# Side-chain replacements in a minibinder against a Bacteroidota acyltransferase

The starting design was a 73-residue minibinder, modelled as two helices and a C-terminal loop lying against an acyltransferase from Bacteroidota. All structures and binding outcomes were computed, so experiments might show something different.

Target sequence: MKKLIYLFFKSVGWEIIFPHEIPEKSVICFAPHTSNCDFVIGKLFSWSVGMQFSFLVKKSWFVFPLGYFFKAVGGIPIDRSKSNATVEQMIAEFEKHDRFHLVIAPEGTRSYVPAWKKGFYYIASGANVPIELAFIDYKKKQIGIGKLLYPSGNFSSDFSEIQQFYQNISPRYPEKYNPTIF

Starting binder sequence: DKEEEKEEKKMMKEMQSLGIQFLKLLKKLKKALKKAKKNGKKGKKKIKKLLKEAIRIFIKLMFMNFDFIAFAL

Predicted starting complex, target first:
């Protein structure tokens, strides 16, 4: 399975960018997110490198039969009705696993936003795990993880570094992405 | 707001319908596999058709709009 998906990417001219060392636990920051194709390509990438990527799904969506589908593709139910404890819930979720990679698209939507949501950063800081900067560049035909960042405690410095990384990534719909993230 | 909640419920119903269709196809595929031991080439043709349809529905589920269901923090 992994080799077949890897060869598929190569046969259509896509380059997989994957670091030599893989942390056992991380927050995977995915941006720019402008297309439904991003999820499909991202799942194909995760399978090609043998990683199980997890993502958050509203608990209300775990109705029959969708719960089986979301579990199969890595969906984790989250109860957002418990106020603003989502960051704390996800920090605790990291403690339950020996291997855990949580994908977050900090834009929160595929539409233009004035700034990113910051929860991914606080989850990584609180769980003491690195942030992997994941991307899909549709012009260069590249998908993968281009940089590993350990939260330094200096939010502005870390976010400036993240912003610089994503500045030259070409999403599928560039008009839907704001390169100024904070 | 009210407009986003309406669109989310519509998408949820669409995904539920696709999910139910997928389960029905898996049931038909299970039955066809049992019969294929007896029917040779005709059994294989039916299995191939059912598998293509199940894959088509799974791909539709993978391409549904996840903005309402994932990624926000």
């Amino acid at each position: 399975m992994k080799k077949l998906i890897y060869l598929f990417f190569k046969s259509v001219g896509w380059e997989i960018i994957f670091p030599h060392e893989i942390p056992e636990k991380s927050v995977i920051c995915f941006a720019p997110h402008t297309s439904n194709c991003d999820f499909v390509i991202g799942k194909l990438f995760s399978w090609s490198v043998g990683m199980q990527f997890s993502f958050l799904v509203k608990k209300s969506w775990f109705v029959f039969p969708l719960g089986y589908f979301f579990k199969a593709v890595g969906g984790i139910p989250i109860d957002r009705s418990k106020s603003n404890a989502t960051v704390e819930q996800m920090i605790a979720e990291f403690e339950k696993h020996d291997r855990f990679h949580l994908v977050i698209a900090p834009e929160g939507t595929r539409s233009y936003v004035p700034a990113w949501k910051k929860g991914f950063y606080y989850i990584a800081s609180g769980a003491n795990v690195p942030i992997e900067l994941a991307f899909i560049d549709y012009k260069k035909k590249q998908i993968g993880i281009g940089k590993l960042l350990y939260p330094s405690g200096n939010f502005s410095s870390d976010f400036s570094e993240i912003q610089q990384f994503y500045q030259n990534i070409s999403p599928r719909y560039p008009e839907k992405y704001n390169p100024t993230i904070f | 707001d009210k407009e986003e909640e309406k669109e989310e419920k519509k998408m949820m119903k669409e995904m539920q319908s696709l999910g139910i269709q997928f389960l029905k196809l898996l049931k038909k595929l299970k039955k066809a596999l049992k019969k294929a031991k007896k029917n040779g080439k005709k059994g294989k043709k039916k299995i191939k058709k059912l598998l293509k349809e199940a894959i088509r529905i799974f791909i539709k589920l993978m391409f549904m709009n996840f903005d309402f269901i994932a990624f926000a923090l």

The binder's first helix rested on target W61 and V63 through L66, with binder E8 forming a salt bridge to target K58. The second helix covered target F39, V40 and F69, and binder D67 paired with target R110. The terminal loop placed binder L73 among target L56, I104 and I123. This design was the initial running best.

## N to Q at position 65, A to G at position 70

The predicted verdict on these replacements was essentially unchanged binding. Binder N65 had no stable partner, whereas the longer glutamine reached target F39, F69 and F70. A polar amide may have gained little among these aromatic rings. Position 70 only grazed the target in either form, and the candidate was set aside.

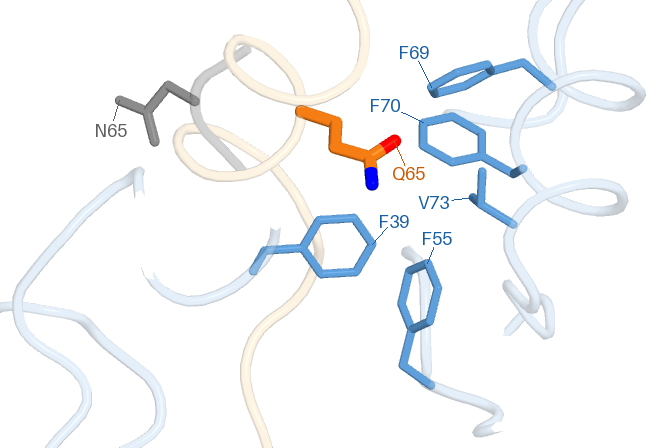
N to Q at position 65 near target F39, F69 and F70, with the old binder overlaid on the new pose (old side chain gray, new orange, target blue). The close-ups each come from a single predicted structure, whose polar contacts are dashed; the discussion ignores those that don't recur across predictions.

## E to K at position 53, D to G at position 67, F to K at position 71

Compared with the running best, the computed outcome was a wash. Position 53 stayed off the interface. Glycine gave up the salt bridge to target R110, and binder K71 traded packing on target A105 for a backbone hydrogen bond to target R80. The salt bridge therefore appeared dispensable, although the candidate was not kept.

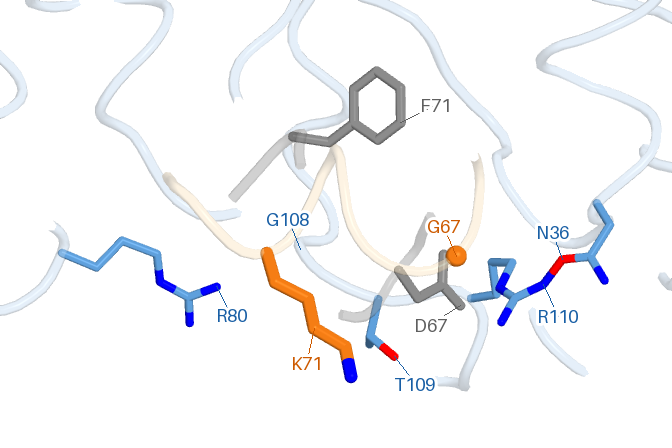
F to K at position 71 and D to G at position 67 near target N36, R80 and R110, with the old binder overlaid.

## F to M at position 63, N to M at position 65, F to V at position 68

These replacements were predicted to benefit binding. Binder M65 filled the previously unused site among target F39, F55, F69 and F70, and its nonpolar chain plausibly suited these rings better than glutamine had. Binder V68 kept the phenylalanine's contact with target W61 and added V57 and F70. Binder M63 retained target V40 while shifting from C37 to N36. No single replacement could be credited, and all were carried into the new running best.

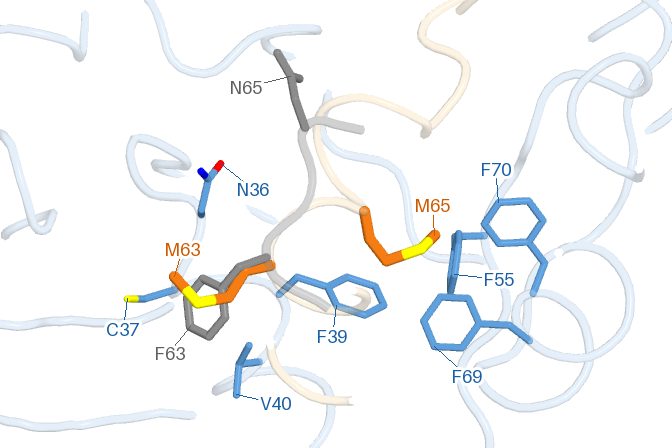
N to M at position 65 and F to M at position 63 near target N36, V40, F39 and F55, with the old binder overlaid.

## E to K at position 8, M to I at position 12, V to L at position 68

With these replacements, the complex was expected to be less stable. Lysine removed the salt bridge to target K58 and the hydrogen bond to target W61. Binder I12 exchanged target V63 for L66, and binder L68 lost target V57 and F70. Binder M11 and M15 also left target W61, suggesting that the cluster around this tryptophan had loosened. The candidate was dropped.

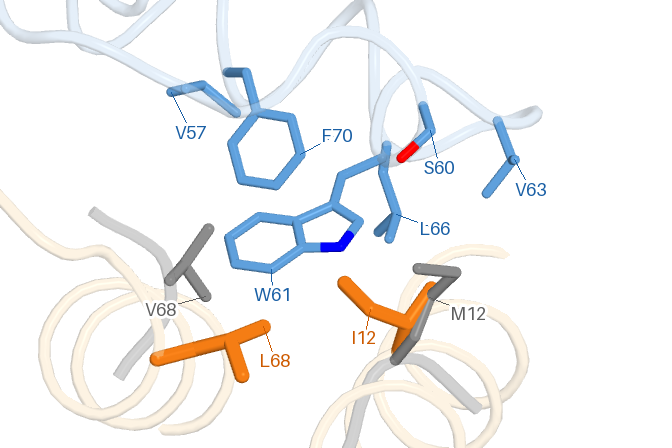
M to I at position 12 and V to L at position 68 near target V57, W61, V63 and F70.

## V to Y at position 68, F to H at position 71, L to W at position 73

The modelled verdict was reduced binding. Binder Y68 preserved the valine's packing and added hydrogen bonds to target K58 and W61, while binder H71 bonded to target R110. Binder W73, however, kept only L56 of the leucine's partners and gained a backbone bond to target K117. The indole may have been too bulky for that hydrophobic pocket. The running best stood.

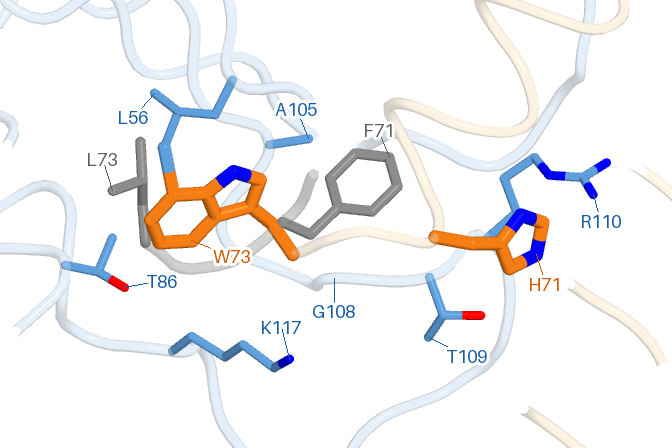
L to W at position 73 and F to H at position 71 near target L56, T86, R110 and K117, with the old binder overlaid.

## Q to M at position 16, L to K at position 61

Against the running best, the predicted result was a large loss. Binder Q16 had lain on target V63 and L66 and hydrogen-bonded to the backbone of target F64, while binder L61 had touched target F69. Methionine cannot supply that side-chain bond, and lysine would bring charge to a nonpolar surface. These explanations remained tentative because the discarded candidate could not be placed reliably on the target.

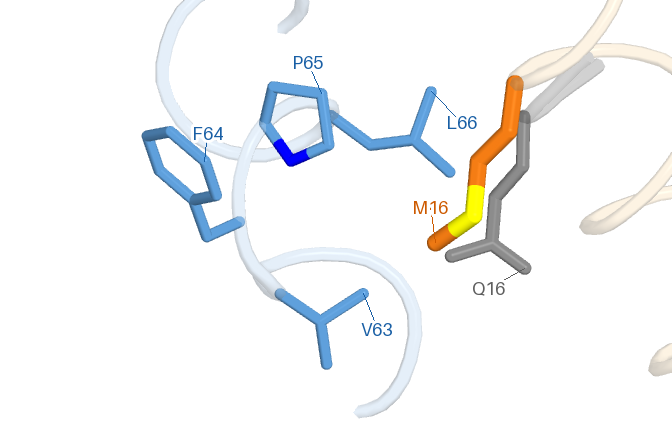
Q to M at position 16 near target V63, F64, P65 and L66.

## A to K at position 70, A to G at position 72

This pair was likely neutral for binding. Binder K70 lost the alanine's packing and backbone hydrogen bond with target L56. Binder G72, where alanine had made only glancing contact, formed backbone bonds to target R80 and A105. The loop seemed to exchange one attachment for another, and neither replacement was retained.

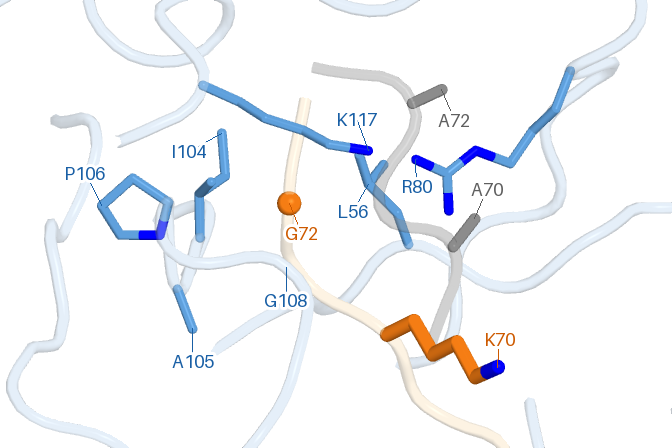
A to K at position 70 and A to G at position 72 near target L56, R80 and A105.

## L to Y at position 23, A to L at position 70, F to W at position 71

The modelled complex was about as stable as before. Binder Y23 lost the leucine's contacts with target F64 and P65. Binder L70 kept the backbone bond to target L56 and extended to K58 and R80, while binder W71 engaged target F39 and A105. Gains in the loop may have offset the loss on the first helix. The running best was unchanged.

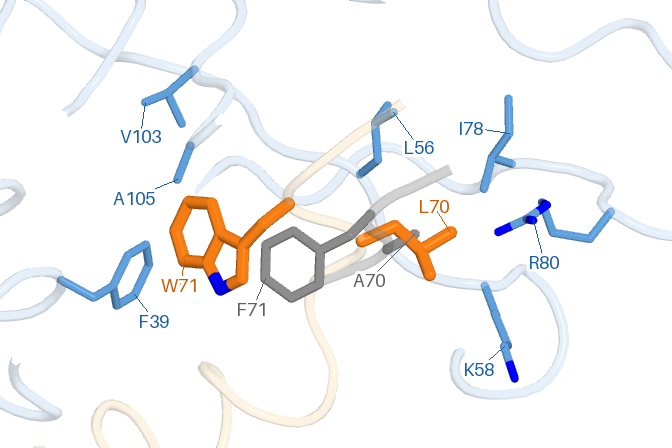
F to W at position 71 and A to L at position 70 near target F39, L56, K58 and A105.

## L to G at position 61, I to S at position 69, A to G at position 72

The computed verdict was weaker binding. Binder G61 and S69 scarcely reached target F69 and F55, respectively, against which the original side chains had packed. Because G72 had already appeared in a neutral candidate, the missing hydrophobic bulk was the likelier cause, perhaps compounded by glycine destabilizing the helix. The candidate was rejected.

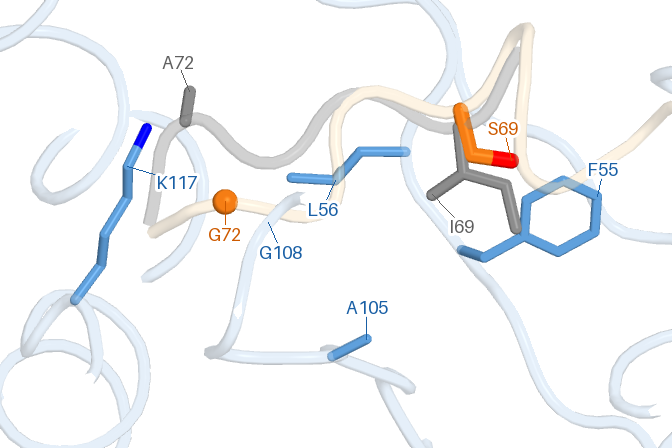
A to G at position 72 and I to S at position 69 near target F55, L56 and A105, with the old binder overlaid.

## E to Q at position 8, A to E at position 70, L to M at position 73

Relative to the running best, predicted binding neither rose nor fell appreciably. Binder Q8 held target K58 through a hydrogen bond instead of a salt bridge, and binder E70 lost its hold on target L56. Binder M73 reproduced the leucine's contacts, suggesting that the terminal pocket accepted a flexible chain of similar size. None was carried forward.

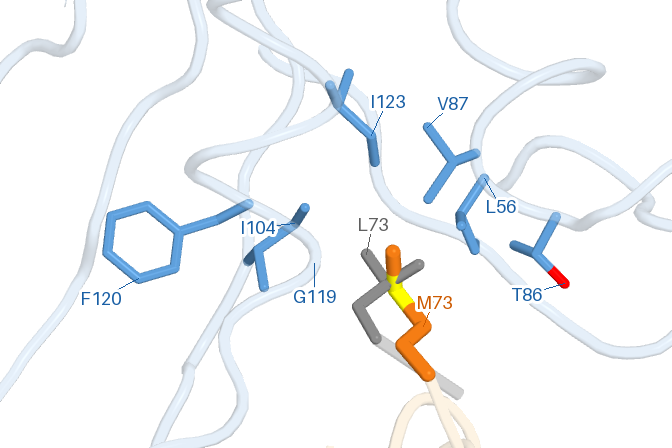
L to M at position 73 among target L56, T86, I104, G119 and I123.

## G to V at position 19, F to V at position 66, D to G at position 67

These replacements were expected to favor binding. Binder G19 had merely brushed target P65, whereas valine packed against target P65, L66 and F69, plausibly filling a hydrophobic gap. Binder V66 lay on target N36 and R110 instead of H33 and F39. Glycine again removed the salt bridge to target R110, and binder L23 lost its contacts. The combination became the running best.

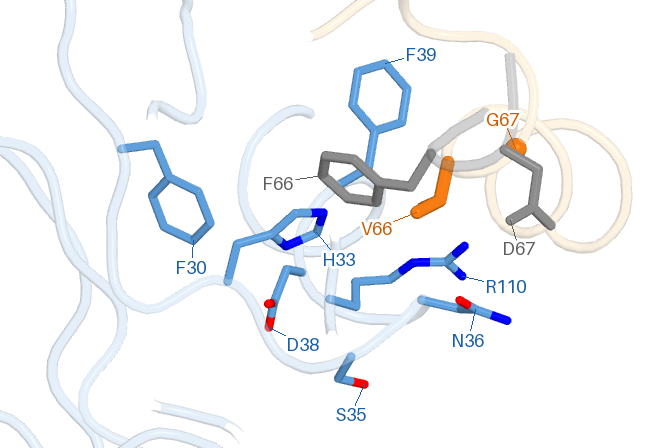
F to V at position 66 and D to G at position 67 near target H33, N36, F39 and R110.

## E to D at position 8, M to Q at position 15, F to R at position 71

The complex was predicted to be much less stable with this set. Binder D8 retained the salt bridge to target K58 but not the hydrogen bond to target W61. Binder Q15 lost target W61 and F70, and binder R71 brought positive charge close to target R110. Poorer hydrophobic packing and charge repulsion may both have contributed. The candidate was dropped.

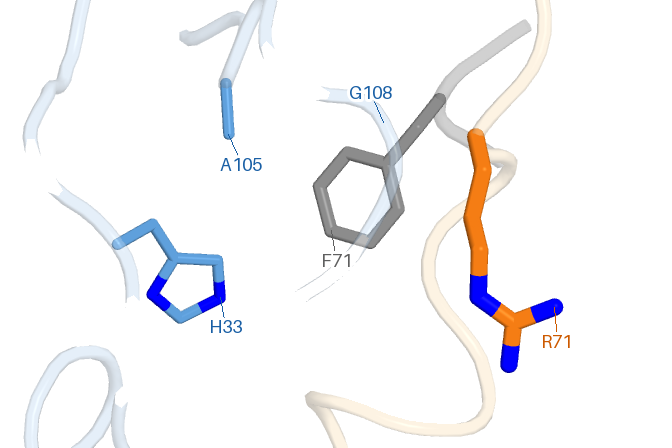
F to R at position 71 near target H33, A105 and G108.

## L to F at position 61, I to L at position 69

The predicted verdict was sharply reduced binding. Binder F61 kept target F69 and added L66, while binder L69 touched target F39 and F55 just as isoleucine had. Binder V19 lost target L66 and binder Q16 lost target V63, so the larger ring may have crowded the first helix. The contacts did not explain a loss this large, and the running best stood.

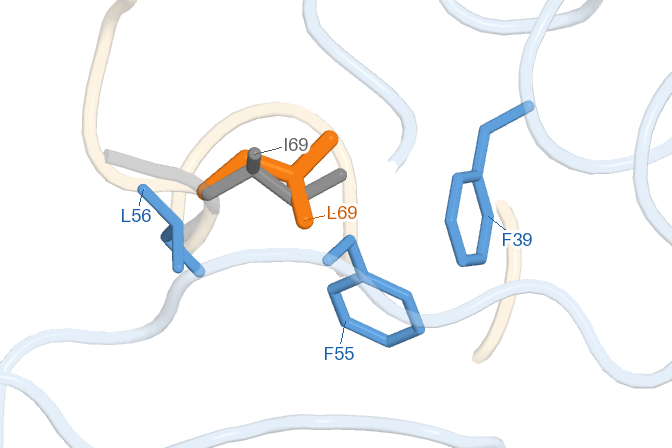
I to L at position 69 near target F39, F55 and L56.

## Q to E at position 16, V to I at position 68, I to R at position 69

In the model, this candidate fell far below the running best. Binder E16 lost the bond to the target F64 backbone, possibly because a carboxylate cannot donate a hydrogen bond as an amide can. Binder I68 lost target V57. Binder R69 abandoned target F39 and F55 for a backbone bond to R80, and neighboring binder A70 lost its bond to target L56. The set was discarded.

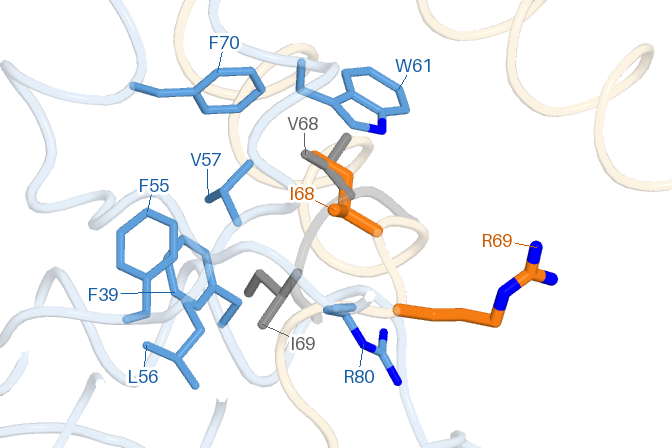
V to I at position 68 and I to R at position 69 near target F39, F55, V57 and R80.

## L to F at position 23, V to P at position 66

This pair was predicted to strengthen binding. Binder L23 had been out of contact, but phenylalanine reached the aromatic target residues Y68 and F69. Tyrosine had not done so earlier, although that binder lacked V19. Binder P66 kept target N36 and R110 and recovered H33 and F39, suggesting that its compact ring fitted this recess. Both replacements entered the running best.

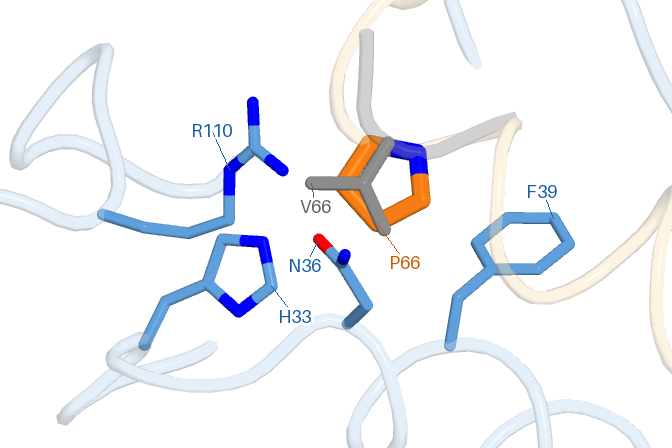
V to P at position 66 among target H33, N36, F39 and R110.

## M to L at position 11, I to L at position 20

With these replacements, the computed stability of the complex stayed much the same. Binder L11 still packed on target W61, and binder L20 kept target P65 while adding F64. Both sites apparently tolerated another aliphatic side chain, but the candidate was not adopted.

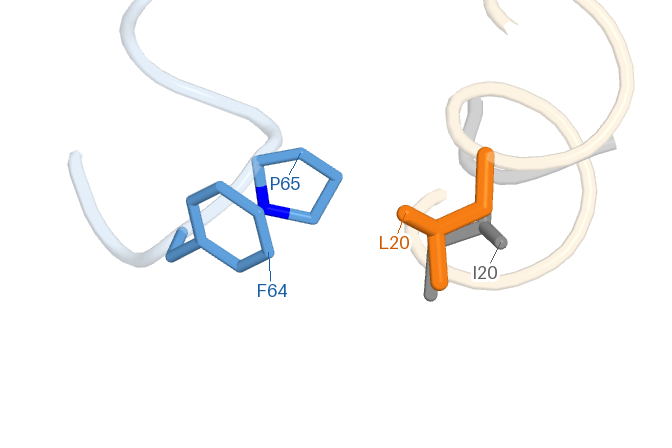
I to L at position 20 near target F64 and P65.

## M to L at position 62, F to K at position 71

The modelled verdict was little change in binding. Binder L62 preserved the methionine's contacts with target F39 and K43 and added V40. Binder K71 only skimmed target G108, where phenylalanine had packed, consistent with the earlier tolerance of lysine there. The running best remained.

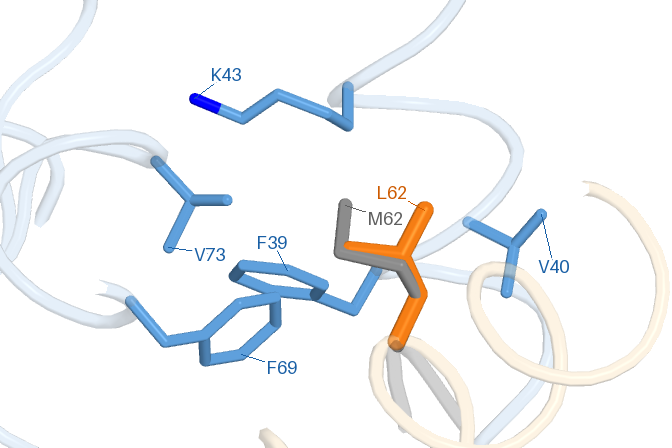
M to L at position 62 near target F39, V40 and K43.

## M to E at position 62, P to R at position 66

Compared with the running best, the predicted outcome was a loss. Binder E62 gave up firm packing on target F39 and formed no salt bridge with nearby K43. Binder R66 bonded to the backbone of target G108 but left H33, N36 and F39 and approached the like charge of R110. Binder M63 also lost target C37 and V40. Charge seemed a poor substitute for nonpolar packing here, and the candidate was rejected.

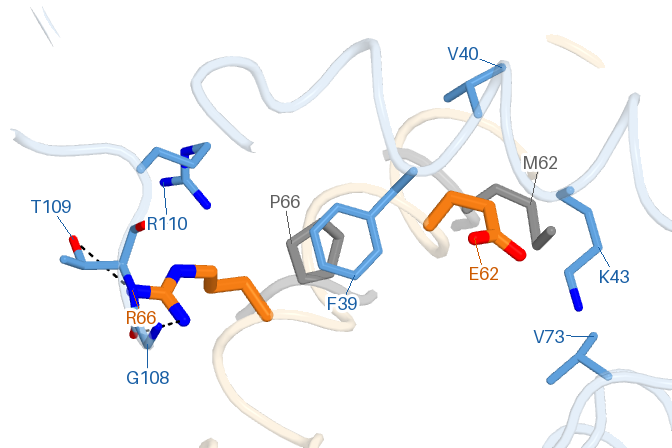
P to R at position 66 and M to E at position 62 near target F39, K43, G108 and R110.

## The final design and the target's preferences

The best design overall carried V19, F23, M63, M65, P66, G67 and V68. It was predicted to bind far better than the starting design, with a confidently modelled interface.

Final binder sequence: DKEEEKEEKKMMKEMQSLVIQFFKLLKKLKKALKKAKKNGKKGKKKIKKLLKEAIRIFIKLMMMMPGVIAFAL

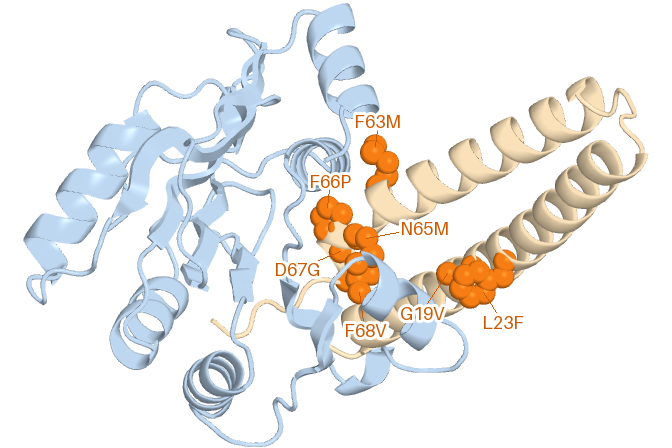
The final complex, with the target pale blue, the binder pale orange and side chains that differ from the start as orange spheres.

Because replacements were made in groups, preferences at individual positions were inferred. The predictions favored closely fitted nonpolar side chains across the target's aromatic surface. On the binder's first helix, these were M12 and M15 on target W61, with V19 and F23 beside target F69. On the second helix they were L61, methionine or leucine at position 62, M63, M65, P66 and V68, most of them around target F39, F69 and F70. In the loop, they favored I69 on target F39 and F55, and leucine or methionine at position 73 near target I123.

The favored polar anchors were binder Q16 on the target F64 backbone and glutamate or glutamine at position 8 beside target K58. The salt bridge to target R110 appeared unnecessary, and binder position 70 tolerated varied side chains. The predictions weighed against charge at binder positions 16, 61, 62 and 69, a polar residue at 15, and arginine at 66 or 71 near target R110. They also disfavored losing hydrophobic bulk at 61 or 69, and oversized side chains at 61, 68 or 73.